# Fitting a nanobody to a flavin-dependent oxidoreductase

A tryptophan on a helix is the landmark of this binding site, which also takes in neighbouring strands and loops rich in arginine. The target is an LLM class flavin-dependent oxidoreductase from Gammaproteobacteria, possibly a single domain of it, and the binder is a 118-residue nanobody.

Target sequence: MFRIWLTLDMNLPLGAIGEHARRAEALGCDVVTLPDVAFDALLGAQAAIQATGRVAVATSGLVCFARSPMVTAVASWNLAAISAGRFRLGLSSLVPPMLVGRFSVPWQPAPRMREYIGSLRAIFASWQDDVPLCYEG

Starting nanobody: QVQLVQSGGGLVQAGGSLRLSCAASVRTFSFFVMGWYRQAPGKQRELVADINGSGRAYYADSGKGRFTISRDNAKNTVYLQMNRLKPEDTAVYYCHAEGFLLIDGDAWGQGTQVTVSS

This is the structural model for those sequences.
């Protein structure tokens, strides 16, 4: 299947994201992606979702180790709910060099990424099934 | 990770109707935009209709006015009601959902043959 993905400019001011997402949708893009560099990609995703009606909105990729799995899970759950299913979560274990000082988070190896994703899945499962949160990390 | 299981389809005469069903194995069904695609022999897979978690639907021109997509969030099921079928509607029809995590990729049903005889 052929899909058109458009990544918004990482240097956009947050207030301009809605207009750019709307234009991408009008041009026929299937997915609009938000890089987690200059603006917070979760805030960018919120802005894009609210300005559009059909296009999928993804983070590509959210710097996951700058945030606990619970912080990411809460934001992702809310974005999925308010968008009625248009939000998609893309994660990155890499920290762009310009952001290392901002987050004080060093590069993390692949085993930490698997553990992070496992934590997210456990949190989502807990909320979906109304079961106690139980994971080992 | 989402599993999609389709039912319905088959052979029908032109002018007839069919209802396709697709059950999802996901517990937060309303967090998914569900869709129906079709692929005729020698052609690319194309969107027929999609529906968001709140029930807002979008239709491609090929089936507009004849096809209705709906969903039952309590049953984790999406439907495609196809009326006034034409031989041109003959295709394999696929249920679709995007994965919540990008690493999971898209989910597709197994495909259901719809054949419309003249």
């Amino acid at each position: 299947m052929f899909r058109i993905w458009l990544t918004l400019d990482m240097n956009l001011p947050l207030g301009a994201i809605g207009e750019h997402a709307r234009r991408a949708e009008a041009l026929g893009c299937d997915v609009v992606t938000l890089p987690d560099v200059a603006f917070d990609a979760l805030l960018g995703a919120q802005a894009a979702i609210q300005a559009t009606g059909r296009v999928a909105v993804a983070t590509s990729g959210l710097v996951c180790f700058a945030r606990s799995p619970m912080v990411t899970a809460v934001a992702s759950w809310n974005l999925a709910a308010i968008s009625a299913g248009r939000f998609r979560l893309g994660l990155s274990s890499l920290v762009p060099p310009m952001l290392v000082g901002r987050f004080s988070v060093p590069w993390q190896p692949a085993p930490r990424m698997r553990e992070y994703i496992g934590s997210l899945r456990a949190i989502f499962a807990s909320w979906q099934d109304d079961v106690p949160l139980c994971y080992e990390g | 990770q989402v599993q999609l299981v389709q039912s319905g389809g088959g052979l029908v005469q032109a002018g007839g109707s069919l209802r396709l069903s697709c059950a999802a194995s996901v517990r937060t069904f309303s967090f998914f935009v569900m869709g129906w695609y079709r692929q005729a022999p020698g052609k690319q897979r194309e969107l027929v209709a999609d529906i968001n978690g709140s029930g807002r639907a979008y239709y491609a021109d090929s089936g507009k006015g004849r096809f209705t997509i709906s969903r039952d969030n309590a049953k984790n099921t999406v439907y495609l009601q196809m009326n006034r079928l034409k031989p041109e509607d003959t295709a394999v029809y696929y249920c679709h959902a995007e994965g919540f995590l990008l690493i999971d990729g898209d989910a597709w049903g197994q495909g259901t043959q719809v054949t419309v005889s003249s």

All structures are computed, and every statement about binding is a prediction from a modeled interface, not a measurement. Residues are numbered sequentially along each chain, not by an antibody scheme.

## 1. F100L

In the starting design, F100 of CDR3 rests against target S76, A80, F87 and F124 and forms a backbone hydrogen bond with target L89. Replacing it with leucine is expected to reduce affinity.

Leucine keeps the hydrogen bond and both aromatic partners but loses S76 and A80. Elsewhere, the salt bridge from binder D50 to target R54 disappears, so the cost may not be purely local.

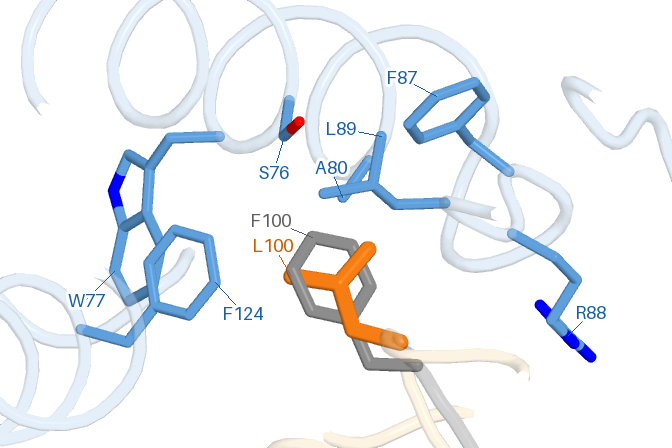
F100L, with the old side chain in gray, the new one in orange, and target residues including S76, A80, F87 and F124 in blue. These views use one predicted model apiece and draw its polar contacts as dashes; some don't hold up in repeat predictions, and the text doesn't count them.

## 2. T28P

T28 in CDR1 touches target W77 and Q128. With proline here, the variant ranks higher and becomes the current lead.

Proline touches only W77, while neighbouring binder R27 gains a backbone hydrogen bond to Q128 and leaves target D129. Proline restricts the backbone and may hold the loop in a useful shape.

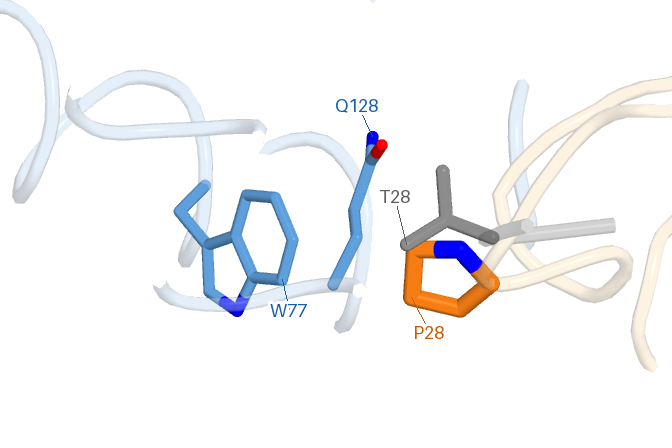
T28P beside target W77 and Q128.

## 3. F31L

Leucine replaces CDR1 residue F31, whose ring lies on the target helix at W77, A80 and A81. The mutation is expected to hurt badly.

The nanobody shifts, and leucine meets target W77, F124 and L133. Binder R27 loses its hydrogen bond to Q128, P28 leaves target W77, and V33 leaves target G85. The ring's shape probably helps to seat CDR1.

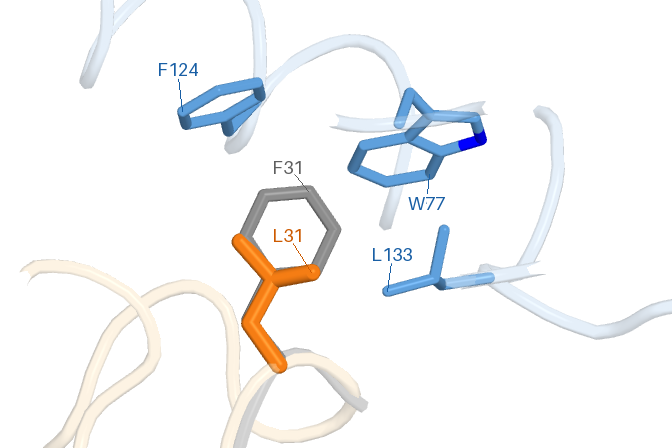
F31L near target W77, F124 and L133, with the old binder laid onto the new pose.

## 4. F31R

The same phenylalanine, over target W77, A80 and A81, now becomes arginine. This variant ranks far lower than the current lead.

Arginine reaches all three residues and adds a hydrogen bond to the W77 backbone. A flexible, charged chain is probably a poor substitute for a ring on this nonpolar patch.

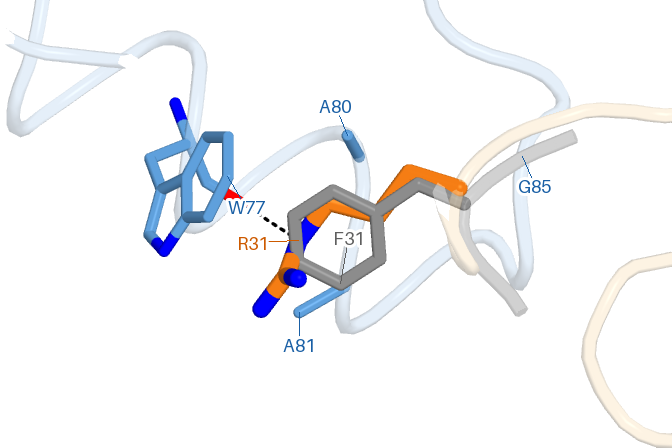
F31R with target W77, A80, A81 and G85.

## 5. V33D

V33 in CDR1 sits against the target loop at G85 and R86. Aspartate in its place is expected to reduce affinity sharply.

The variant cannot be placed reliably on the target, so its contacts are unknown. One possibility is that burying a carboxylate costs more than the nearby arginine can repay.

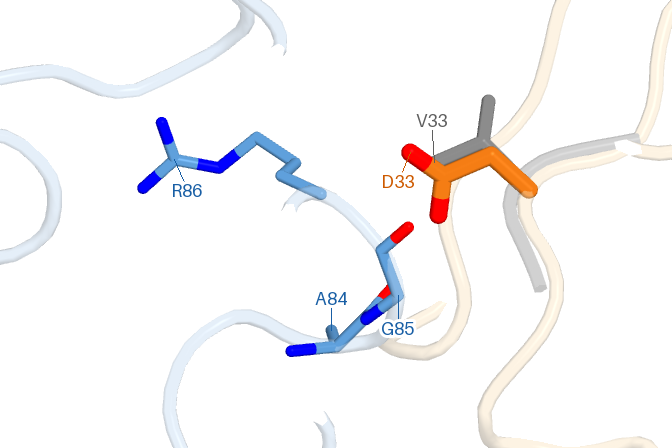
V33D laid onto the earlier design's pose, beside target A84, G85 and R86.

## 6. R27E

This mutation reverses the charge of CDR1 residue R27, which touches target Q128 and makes a backbone hydrogen bond to it. The result ranks lower.

Glutamate still touches Q128, but the hydrogen bond is gone and the new carboxylate lies near target D129. Repulsion between the two acids is a likely contributor.

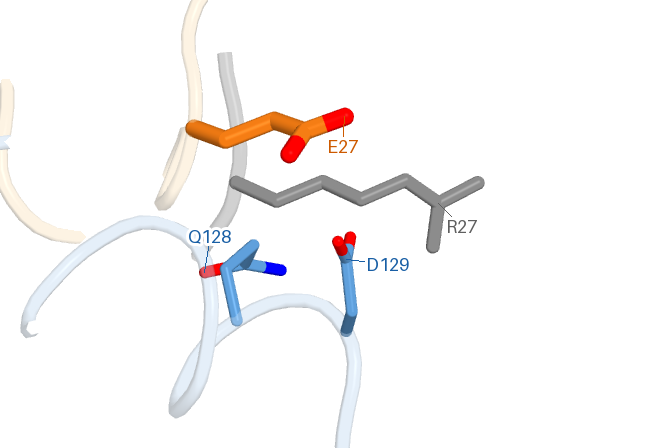
R27E next to target Q128 and D129.

## 7. Y58G

Y58 in CDR2 leans on target R54, and glycine removes its side chain altogether. The change is expected to hurt.

Position 58 has no stable contact left, and binder V33 parts from target R86. The tyrosine ring presumably gives R54 a useful surface to lie against.

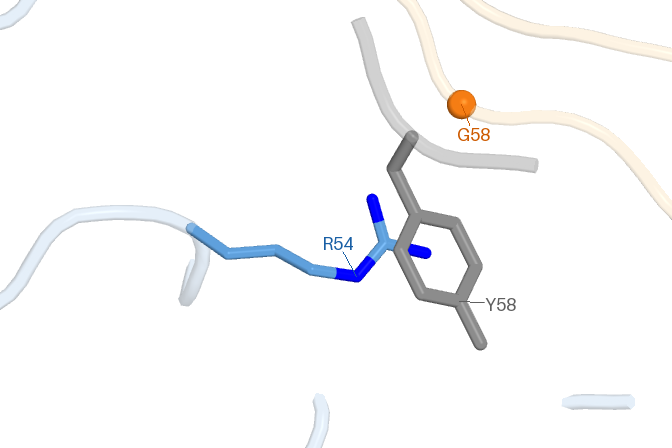
Y58G opposite target R54.

## 8. F31N

Asparagine takes the place of binder F31 on target W77, A80 and A81. Affinity is expected to fall.

Of those contacts only A80 survives, and binder V33 loses target R86. A short polar side chain seems unable to cover the patch as phenylalanine does.

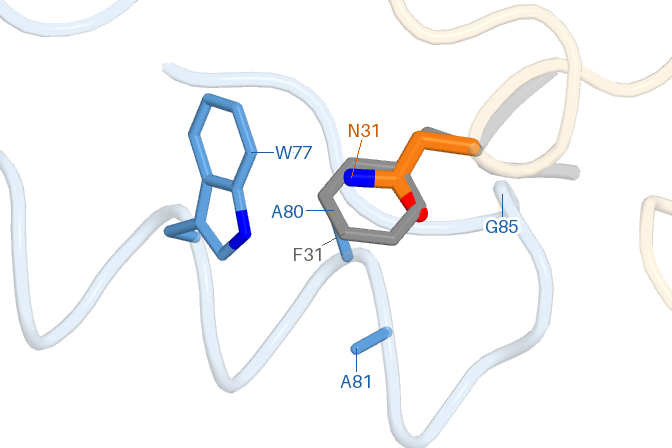
F31N facing target W77, A80 and A81.

## 9. D106Y

In the current lead, D106 of CDR3 forms a salt bridge with target R88. The tyrosine variant ranks lower.

Tyrosine instead touches target R3 and hydrogen-bonds to it, while binder R27 loses its backbone bond to target Q128. The new contacts apparently do not make up for the lost ones.

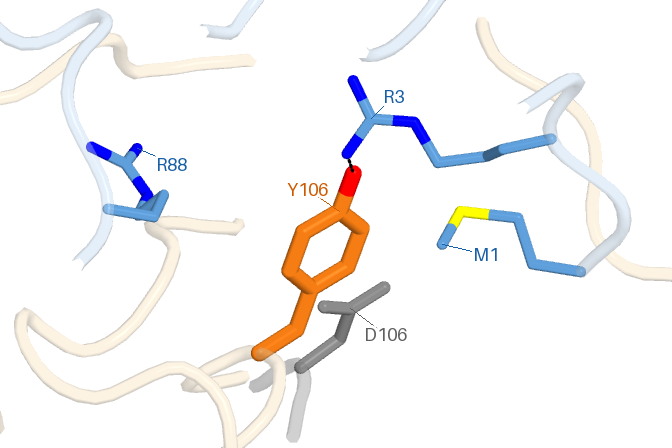
D106Y among target M1, R3 and R88.

## 10. Y58K

Lysine replaces binder Y58, the ring resting on target R54. A large reduction in affinity is expected.

Lysine finds no lasting partner. Binder D50 also loses its salt bridge with R54, and V33 its contact with target R86. Removing the ring while bringing positive charge near an arginine probably unsettles this part of the interface.

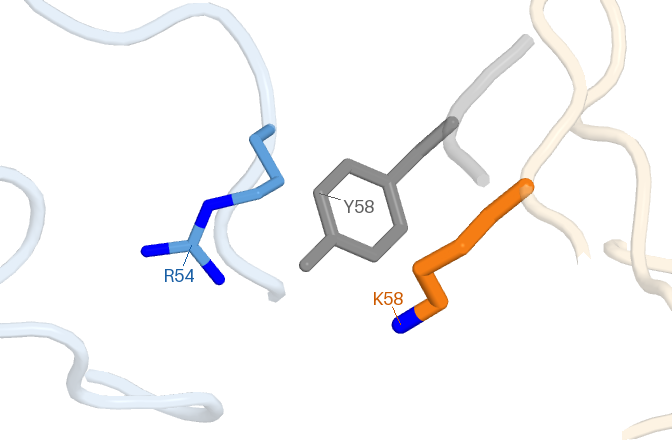
Y58K alongside target R54.

## 11. S54D

Binder S54 in CDR2, which only grazes target A84, becomes aspartate. The mutation is expected to enhance affinity, and it joins T28P in the current lead.

Aspartate settles against A84, while binder N52 gives up its contact there. Negative charge may suit this arginine-rich surface, but D54 forms no salt bridge, and the contacts alone do not explain the gain.

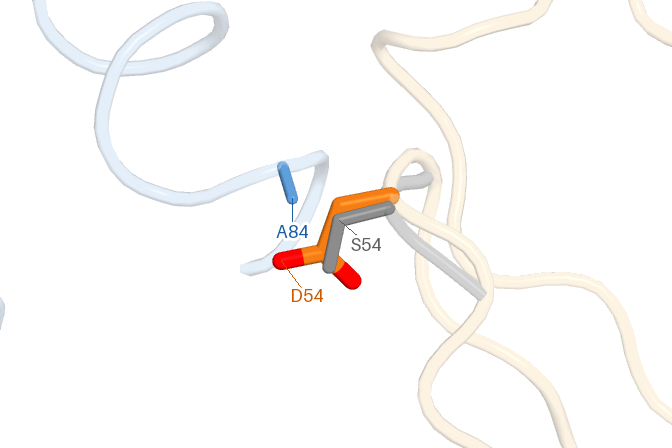
S54D beside target A84.

## 12. F100L

Leucine again replaces binder F100, now alongside T28P and S54D, where the ring still touches target S76, A80, F87 and F124. This time the ranking is essentially unchanged, and the current lead keeps phenylalanine.

As before, leucine loses S76 and A80 and retains the backbone bond to target L89. Here, however, binder L101 gains target F124, G105 gains a backbone hydrogen bond to target R88, and the D50 salt bridge survives. These differences may offset the loss, which suggests that a mutation's effect depends on its background.

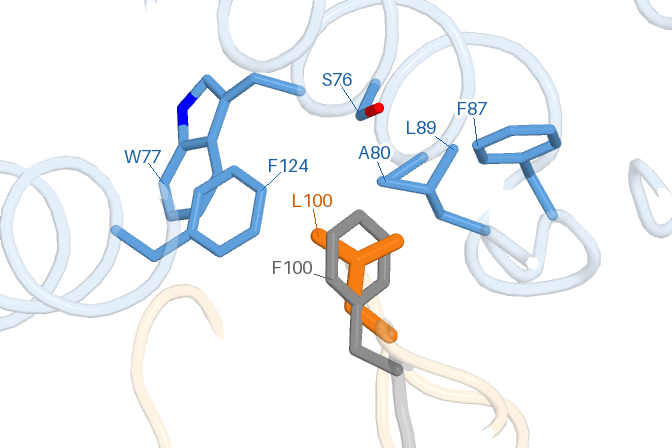
F100L with target S76, A80, F87, L89 and F124.

## 13. F31M

Methionine offers a flexible nonpolar chain where binder F31 meets target W77, A80 and A81. It ranks below the current lead.

The same partners remain, so the contacts do not account for the drop. A flat, rigid ring may simply fit them more closely.

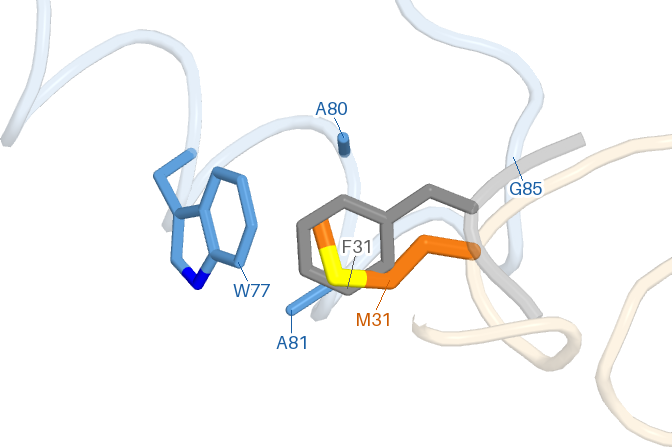
F31M against target W77, A80 and A81.

## 14. F31W

Tryptophan enlarges the aromatic group that binder F31 presents to target W77, A80 and A81. This is expected to hurt severely.

Again the partners are unchanged and offer no explanation. Taken together, the substitutions here suggest that the patch favors phenylalanine's particular size and shape, and that being aromatic or hydrophobic is not enough.

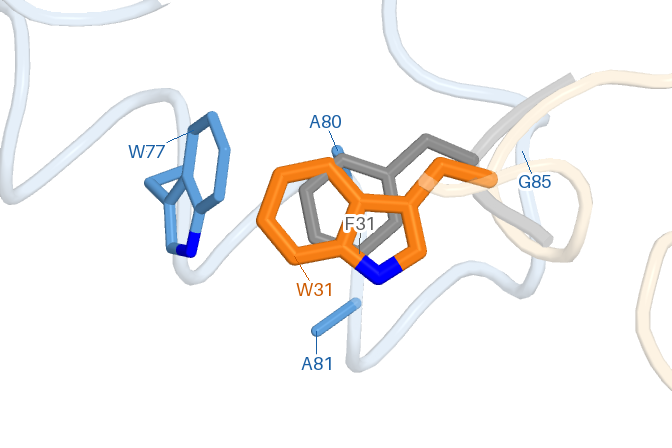
F31W near target W77, A80, A81 and G85.

## 15. Y58R

Binder Y58, lying against target R54, is exchanged for arginine. The variant ranks lower.

The new arginine keeps contact with R54 but brings like charges together, and the salt bridge from binder D50 is lost. The retained contact may be why it fares less badly than lysine.

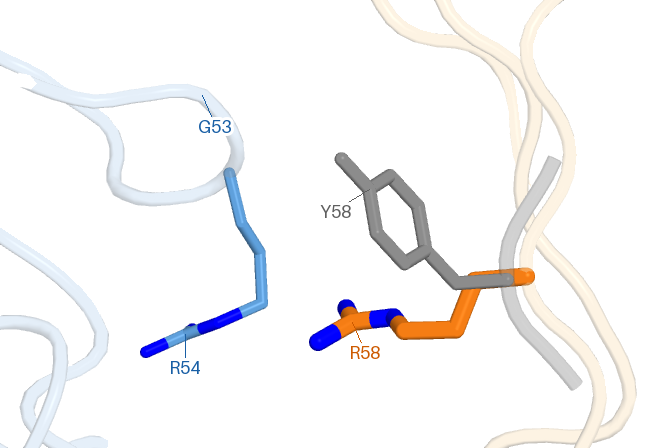
Y58R with target G53 and R54.

## 16. L102I

L102 in CDR3 nestles among target W5, A58, R88, L89 and G90, with a backbone hydrogen bond to L89. Isoleucine is expected to leave affinity about the same and is not carried forward.

It keeps all these interactions except the one with A58, while binder R56 loses a hydrogen bond to the backbone of target G53. The site appears to tolerate either branching pattern.

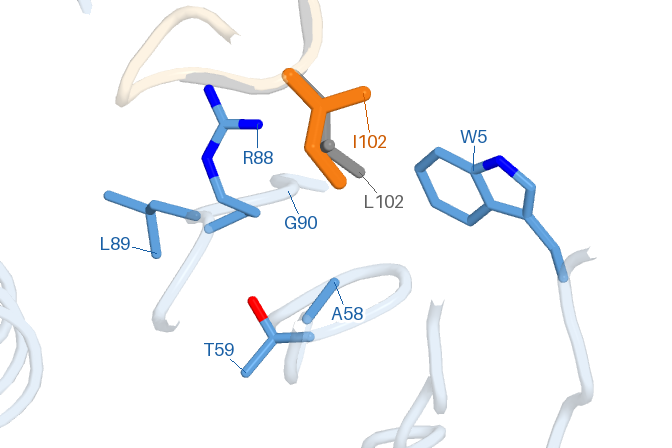
L102I among target W5, A58, R88, L89 and G90.

## 17. G99L

Leucine adds a side chain at G99 of CDR3, whose backbone hydrogen-bonds to target R88. The variant ranks about level with the current lead, so glycine stays.

The backbone bond persists, and the side chain adds no contact. Binder G105 gains a backbone hydrogen bond to R88 as E98 loses its salt bridge to that residue, changes that may roughly cancel.

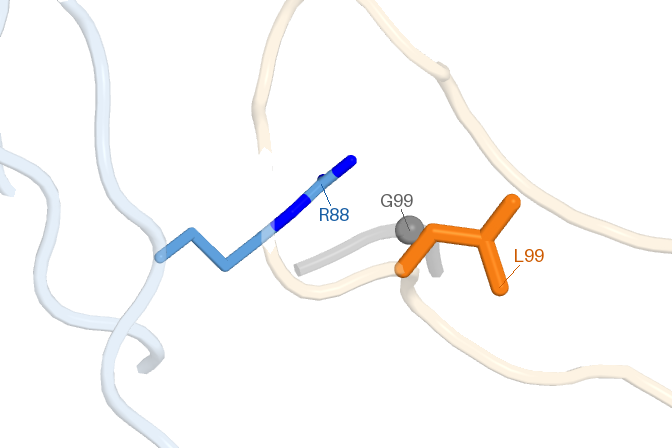
G99L next to target R88.

## What this target wants from a binder

The best design carries T28P and S54D. It ranks far higher than the starting nanobody, and its interface is predicted with confidence.

Final nanobody: QVQLVQSGGGLVQAGGSLRLSCAASVRPFSFFVMGWYRQAPGKQRELVADINGDGRAYYADSGKGRFTISRDNAKNTVYLQMNRLKPEDTAVYYCHAEGFLLIDGDAWGQGTQVTVSS

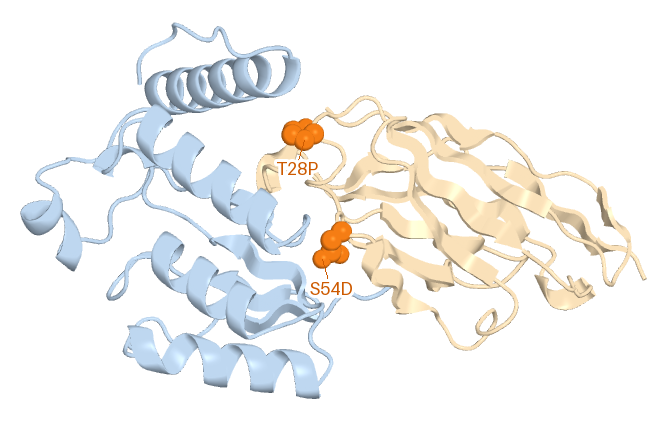
The final complex, with the target in pale blue, the binder in pale orange, and the T28P and S54D side chains as orange spheres.

On the target helix around W77, the predictions favor proline at binder position 28 and phenylalanine at 31, where every replacement tried ranks lower. Along the target loop from A84 to R86, they favor valine at 33 and aspartate at 54.

At the target strand, CDR3 pairs its backbone with L89 and supplies hydrophobic side chains at 100 and 102. There is some latitude here: isoleucine at 102 and leucine at 99 are about neutral, while leucine at 100 is neutral in one background and costly in another.

The modeled interface meets the target's arginines with acids: binder D50 pairs with R54, E98 with R3 and R88, D104 with R121, and D106 with R88. Only the last of these acids is tested by mutation. Target R54 also appears to want the tyrosine ring at binder position 58.

The predictions disfavor glycine or positive charge at 58, negative charge at 27 or 33, and trading the salt bridge at 106 for a tyrosine contact.